Design review of a minibinder against ribosome hibernation promoting factor

The surface covered by this binder was a set of beta strands and their adjoining loops on ribosome hibernation promoting factor from Bdellovibrionota. It mixed small and hydrophobic side chains with polar and charged ones, and the 70-residue minibinder lay against it with two helices. All structures and binding outcomes described here were predicted by computation, and none was measured.

Target sequence: MTLNISFKHLDPTDAIKNYTSEKSEKLRKYFNGKTAISWNFTVEKANHIAHCHLIGNNMNYFGEATTTDLYASIDLAIDKIETQLRKHKEKIKNHHKQAKETNEEESS

Starting binder sequence: PSREEIIDALQDVIQFLFDLIAFYANKWNKVNDQEESEENEIKKEIYQQRIDVLLQLYDFTNEILERVRQ

In the starting model, Phe18 of the binder's first helix rested on target Ala36, Ile37, Ser38, His53 and Ile55. Binder Ala25, Trp28, Asn29, Gln48 and Ile51 gathered around target loop residue Asn58, while the second helix also reached target Thr2, Asn4 and Lys34. Every mutation below was made in the binder, on the best design so far, called the reference.

According to the prediction, Gln11Asn + Asn29Arg bound worse than the reference. Both sites were on the first helix, where Gln11 had only grazed target Asn4, Ile5 and Ser6, while Asn29 had hydrogen-bonded to the backbone of target Asn58 and leaned on target Met59. A long, charged arginine may have fitted that spot poorly, but the mutant had no reliable pose to confirm it.

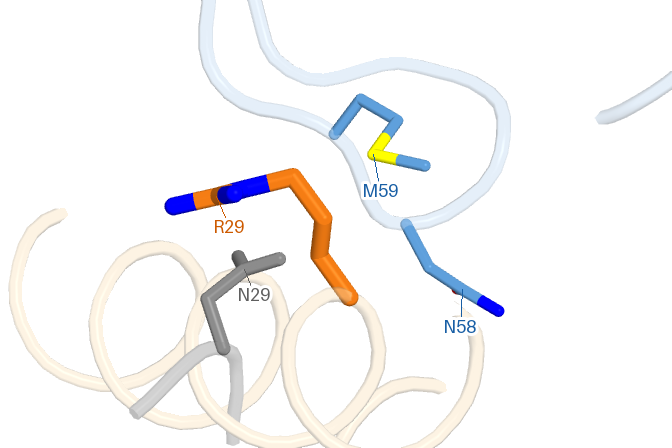
Asn29Arg beside target Asn58 and Met59, with the old side chain in gray, the new one in orange and target residues in blue. These views use one predicted model apiece and draw its polar contacts as dashes; the text follows the consensus of the predictions, so the two can differ.

For Leu55Lys + Tyr58Ile, the predicted effect on binding was unfavorable. On the second helix, Leu55 had lain against target Lys34, and Tyr58 had covered target Thr2 and Ala36 while hydrogen-bonding to the backbone of target Ile37. The mutant could not be placed with confidence. Repulsion between the new lysine and target Lys34 was a plausible cause, although the mutations were not tested separately.

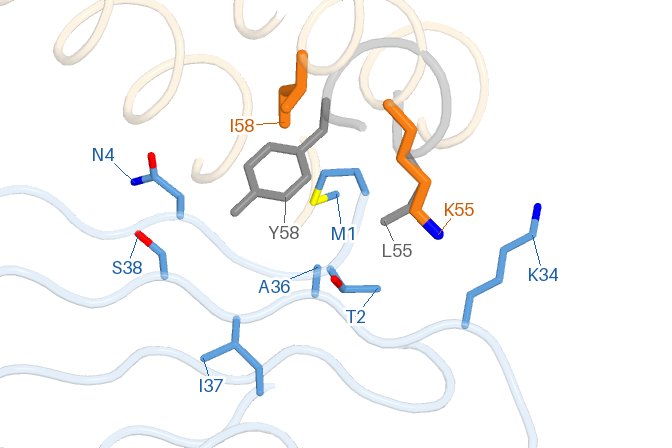
Leu55Lys + Tyr58Ile with nearby target residues, including Thr2, Lys34, Ala36 and Ile37.

Here Ala22Trp + Trp28Gln lowered predicted binding. On the first helix, the backbone of Ala22 had hydrogen-bonded to target Asn60, and Trp28 had rested against target Asn58. No dependable complex emerged. Tryptophan may have crowded the space an alanine had occupied, and glutamine offered the target loop less surface than an indole ring.

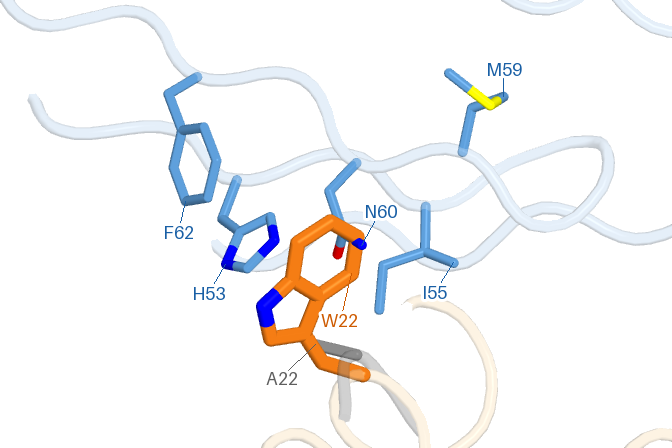
Ala22Trp laid onto the reference pose, near target His53, Ile55, Met59, Asn60 and Phe62.

Against the target, Ile14Leu + Leu65Ile performed worse than the reference in the prediction. Ile14 on the first helix had packed against target Asn4, which Leu65 on the second helix only brushed. These swaps changed branching while preserving size and hydrophobicity, yet the pose became uncertain. The contacts did not explain this sensitivity.

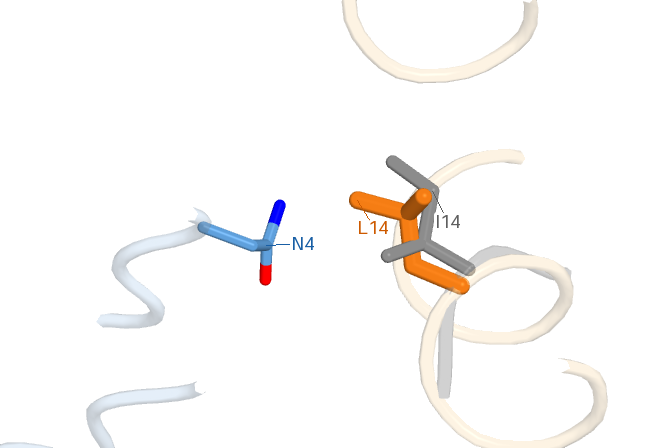
Ile14Leu laid onto the reference pose, beside target Asn4.

The prediction had Phe18Leu + Glu35Gly binding far worse than the reference. Phe18 had spanned the target strands bearing Ala36, Ser38, His53 and Ile55, whereas Glu35 sat in the binder's loop without a steady partner. The mutant had no trustworthy pose. Leucine probably covered the strands less well than a flat ring, though glycine may also have loosened the loop.

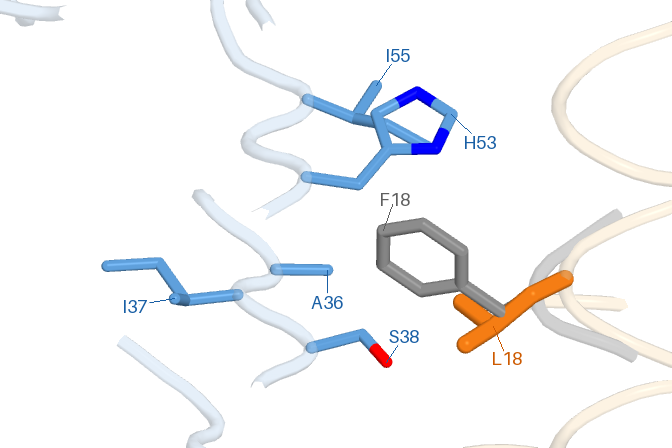
Phe18Leu laid onto the reference pose, with target Ala36, Ile37, Ser38, His53 and Ile55.

The computed effect of Ala25Lys + Asn62Leu was strongly unfavorable for binding. Ala25 had sat close against target Asn58, and Asn62 on the second helix had touched target Thr2 and hydrogen-bonded to target Asn4. Lysine added bulk and charge, and leucine's side chain could not form that hydrogen bond. Either might explain why no convincing complex was modelled.

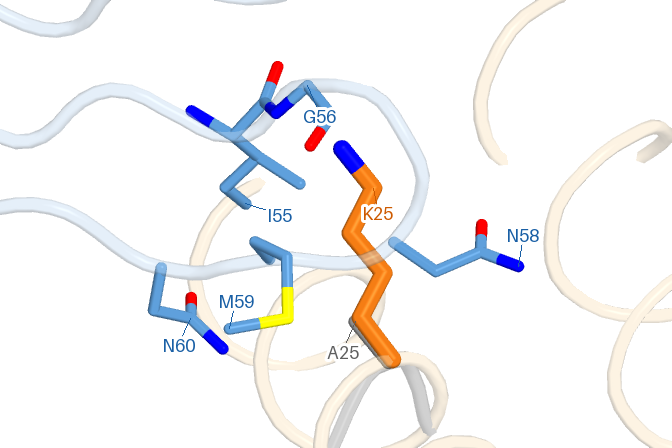
Ala25Lys laid onto the reference pose, near target Ile55, Asn58, Met59 and Asn60.

Here Ile51Asn + Gln56Asp raised predicted binding, and both second-helix mutations were carried forward. Gln56 had lacked a steady contact, but Asp56 formed a salt bridge with target Lys34, replacing the one from binder Asp59. Asn51 only skimmed target Asn58, against which isoleucine had packed. The new charge pairing seemed the likelier source of the gain, although neither mutation was tested alone.

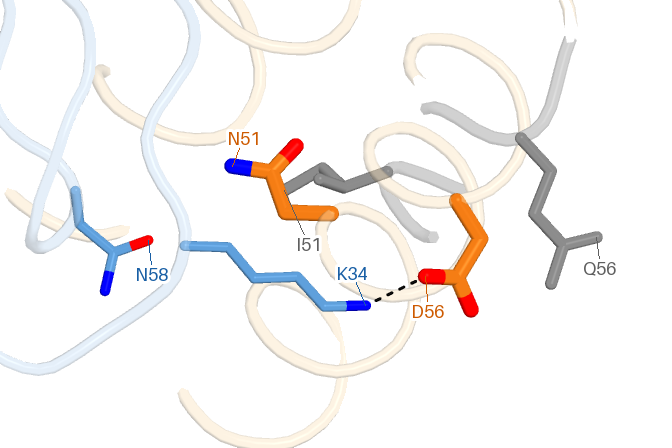
Ile51Asn + Gln56Asp with target Lys34 and Asn58.

Against the target, Phe18Asn + Tyr58Gln was predicted to perform far worse than the new reference. Both rings had lain on the target strand carrying Ala36 and Ile37, with Phe18 extending to target His53 and Ile55. Smaller polar amides presumably could not replace that nonpolar coverage, and the binder's position was left unresolved.

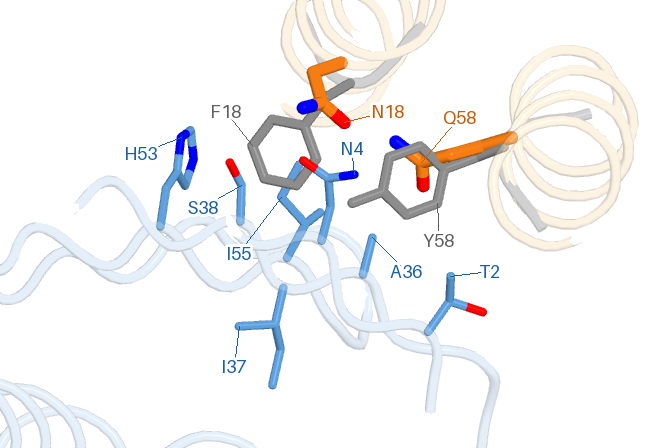
Phe18Asn + Tyr58Gln laid onto the reference pose, with target residues including Thr2, Ala36, Ile37, His53 and Ile55.

According to the prediction, Gln11Val + Ala22Arg bound far worse than the reference. In this reference, Gln11 hydrogen-bonded to target Asn4, and Ala22 lay just within reach of target His53, Ile55 and Asn60. Valine could not keep that bond, and arginine, like tryptophan earlier, may have been too large for position 22. Without a reliable pose, both explanations remained inferences.

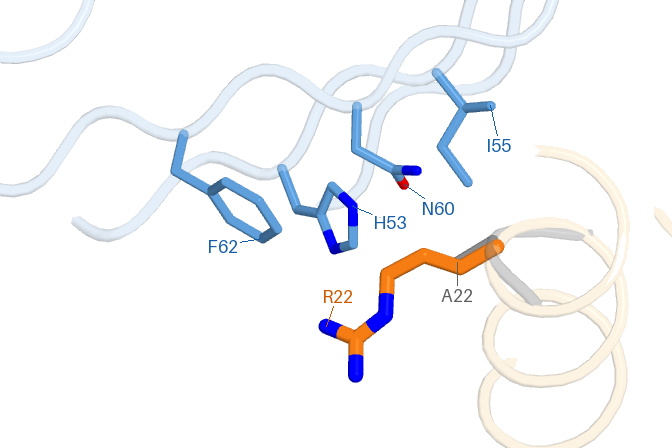
Ala22Arg laid onto the reference pose, near target His53, Ile55, Asn60 and Phe62.

For Ile14His + Ala25Gln, the modelled effect on binding was unfavorable. His14 kept the packing against target Asn4 and added a hydrogen bond, and binder Tyr58 gained one to the same residue. Gln25 reached beyond target Asn58 to target Ile55 and Met59, and bonded to the Asn58 backbone as binder Asn29 ceased to. The contacts did not account for the decline, though burying polar groups can cost more than their hydrogen bonds repay.

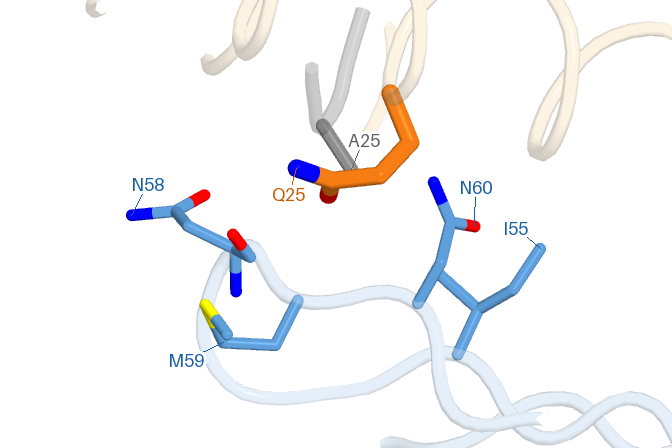
Ala25Gln with target Ile55, Asn58, Met59 and Asn60.

Here Ile21Met + Glu41Trp lowered computed binding. On the first helix, Ile21 had packed against target Ile55, while methionine made only glancing contact with target Ala36 and Ile55. Position 41 on the second helix had no steady partner before or after, and binder Ala22 regained its backbone hydrogen bond to target Asn60. These modest changes gave no clear cause.

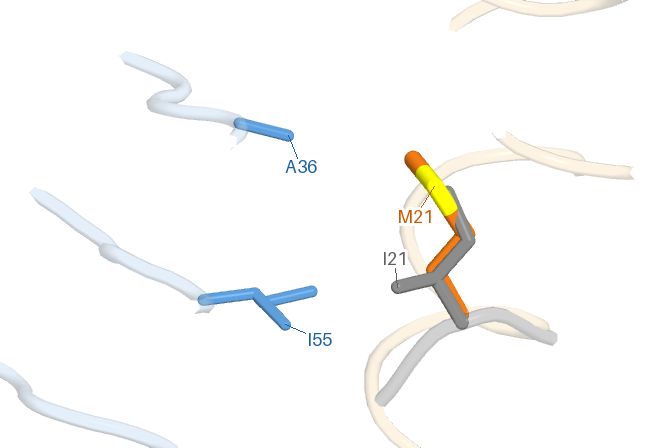
Ile21Met beside target Ala36 and Ile55.

Against the target, Gln11Tyr + Ile21Val performed far worse than the reference in the model. The mutant replaced the amide that had bonded to target Asn4 with a bulky ring and shortened the side chain resting on target Ile55. No credible pose was found. Together with the Gln11Val mutant, this suggested that glutamine suited position 11, though both tests included a second mutation.

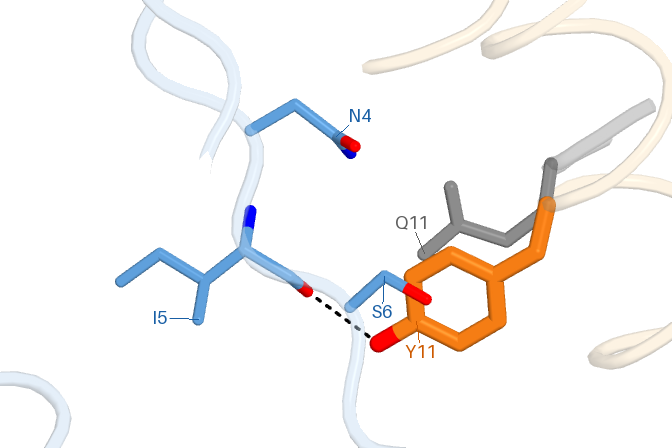
Gln11Tyr beside target Asn4, Ile5 and Ser6.

The prediction had Gln48Ser + Asn51Ile binding far better than the reference, and this mutant took its place. On the second helix, Ser48 kept the hydrogen bond to target Asn58, and the restored Ile51 packed against that residue again. Binder Trp28 gained contact with target Met59 and binder Ala22 recovered its backbone bond to target Asn60, while binder Asn29 lost its bond to the target Asn58 backbone. A shorter polar partner beside a hydrophobic one may have seated the target loop more snugly.

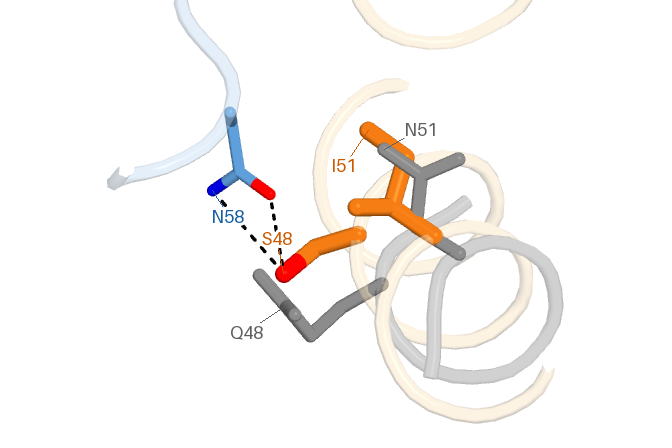
Gln48Ser + Asn51Ile around target Asn58.

The predicted effect of Phe18Leu + Glu36Leu was strongly unfavorable for binding. Leu18 retained only light contact with target Ser38 and His53, the pose shifted, and the bond from binder Ala22 to target Asn60 disappeared. In the binder's loop, Glu36 had merely brushed target His95, and Leu36 had no steady contact. A second large loss with Phe18Leu, under a different companion mutation, pointed to the missing ring.

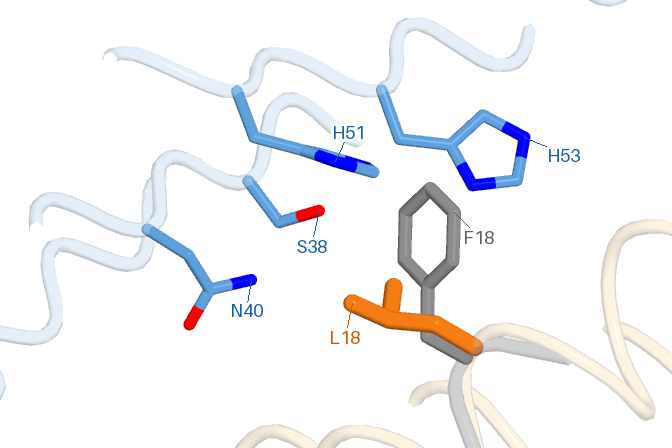
Phe18Leu with the reference binder laid onto the mutant's pose, near target Ser38, Asn40, His51 and His53.

Here Phe18Trp + Asn62Glu sharply lowered predicted binding. Phe18 had occupied its usual patch across the strands, and Asn62 had rested against target Thr2. The mutant could not be positioned reliably. Tryptophan may have been too large despite being aromatic, but the added length and charge at position 62 could also have been responsible.

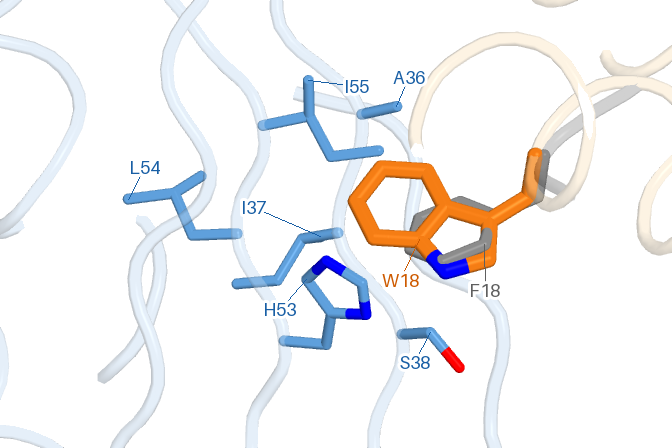
Phe18Trp laid onto the reference pose, with target residues including Ala36, Ser38, His53 and Ile55.

Against the target, Ile21Ala + Tyr58Ile was predicted to perform better than the reference, and both mutations were kept. Ala21 only grazed target Ile55, where isoleucine had packed. Ile58 lightly touched target Thr2 and Ala36, without tyrosine's hydrogen bond to the target Ile37 backbone, and binder Ala22 lost its bond to target Asn60. In exchange, binder Gln11 bonded to target Asn4 and packed against target Ser6, and binder Ile14 settled onto target Asn4. Smaller side chains may have let the first helix fit that strand better. The result also cast more suspicion on Leu55Lys, the earlier companion of Tyr58Ile.

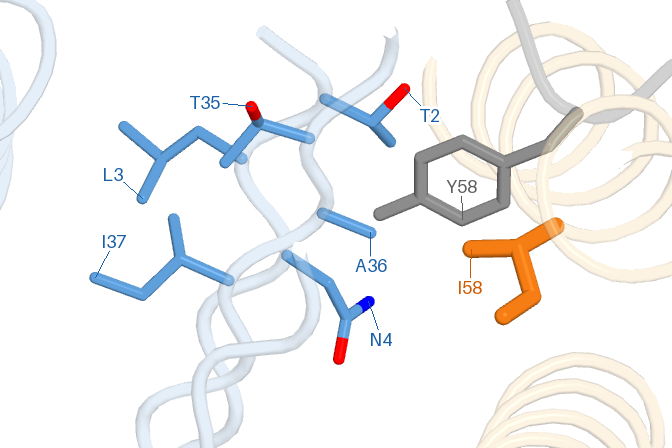
Tyr58Ile with target residues including Thr2, Asn4, Ala36 and Ile37.

According to the prediction, Glu36Pro + Asp59Glu bound about as well as the reference, which was retained. Loop position 36 had no steady target contact with either side chain. On the second helix, Glu59 still packed against target Thr2 but lacked aspartate's hydrogen bond to it, suggesting that this bond contributed little.

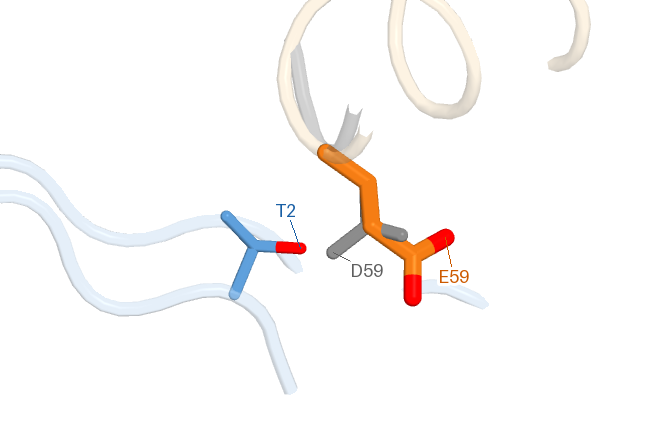
Asp59Glu beside target Thr2.

The best design was therefore the starting binder with Ile21Ala + Gln48Ser + Gln56Asp + Tyr58Ile, position 51 having returned to isoleucine. It was predicted to bind far better than the start, with a confidently modelled interface.

Final binder sequence: PSREEIIDALQDVIQFLFDLAAFYANKWNKVNDQEESEENEIKKEIYSQRIDVLLDLIDFTNEILERVRQ

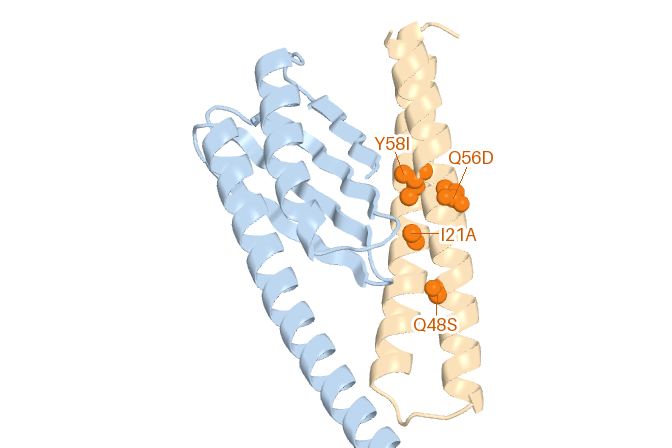
The whole final complex, with the target in pale blue, the binder in pale orange and the side chains that differ from the start as orange spheres.

Taken together, the predictions favored a binder centered on phenylalanine at position 18, lying across target Ala36, Ile37, Ser38, His53 and Ile55. Around target Asn58 and Met59, they favored a small Ala25, an aromatic Trp28, a short hydrogen-bonding Ser48 and a hydrophobic Ile51. Along the target strand from Thr2 to Ser6, the preferred partners were the amides of Gln11 and Asn62 with a branched Ile14, and target Lys34 was best met by a nonpolar Leu55 and an acidic Asp56. The final model also joined binder Asn26 to target Asn60, binder Asp33 to target Lys91 and binder Arg69 to the target Ile5 backbone, although those positions were never varied.

Because mutations came in pairs, preferences at single positions remained inferences. The predictions argued against replacing Phe18, placing large side chains at binder positions 22 or 25, bringing positive charge near target Lys34, or giving up Gln11 or Asn62. They favored alanine at position 21 together with isoleucine at position 58, even though each touched the target less than the larger residue it replaced.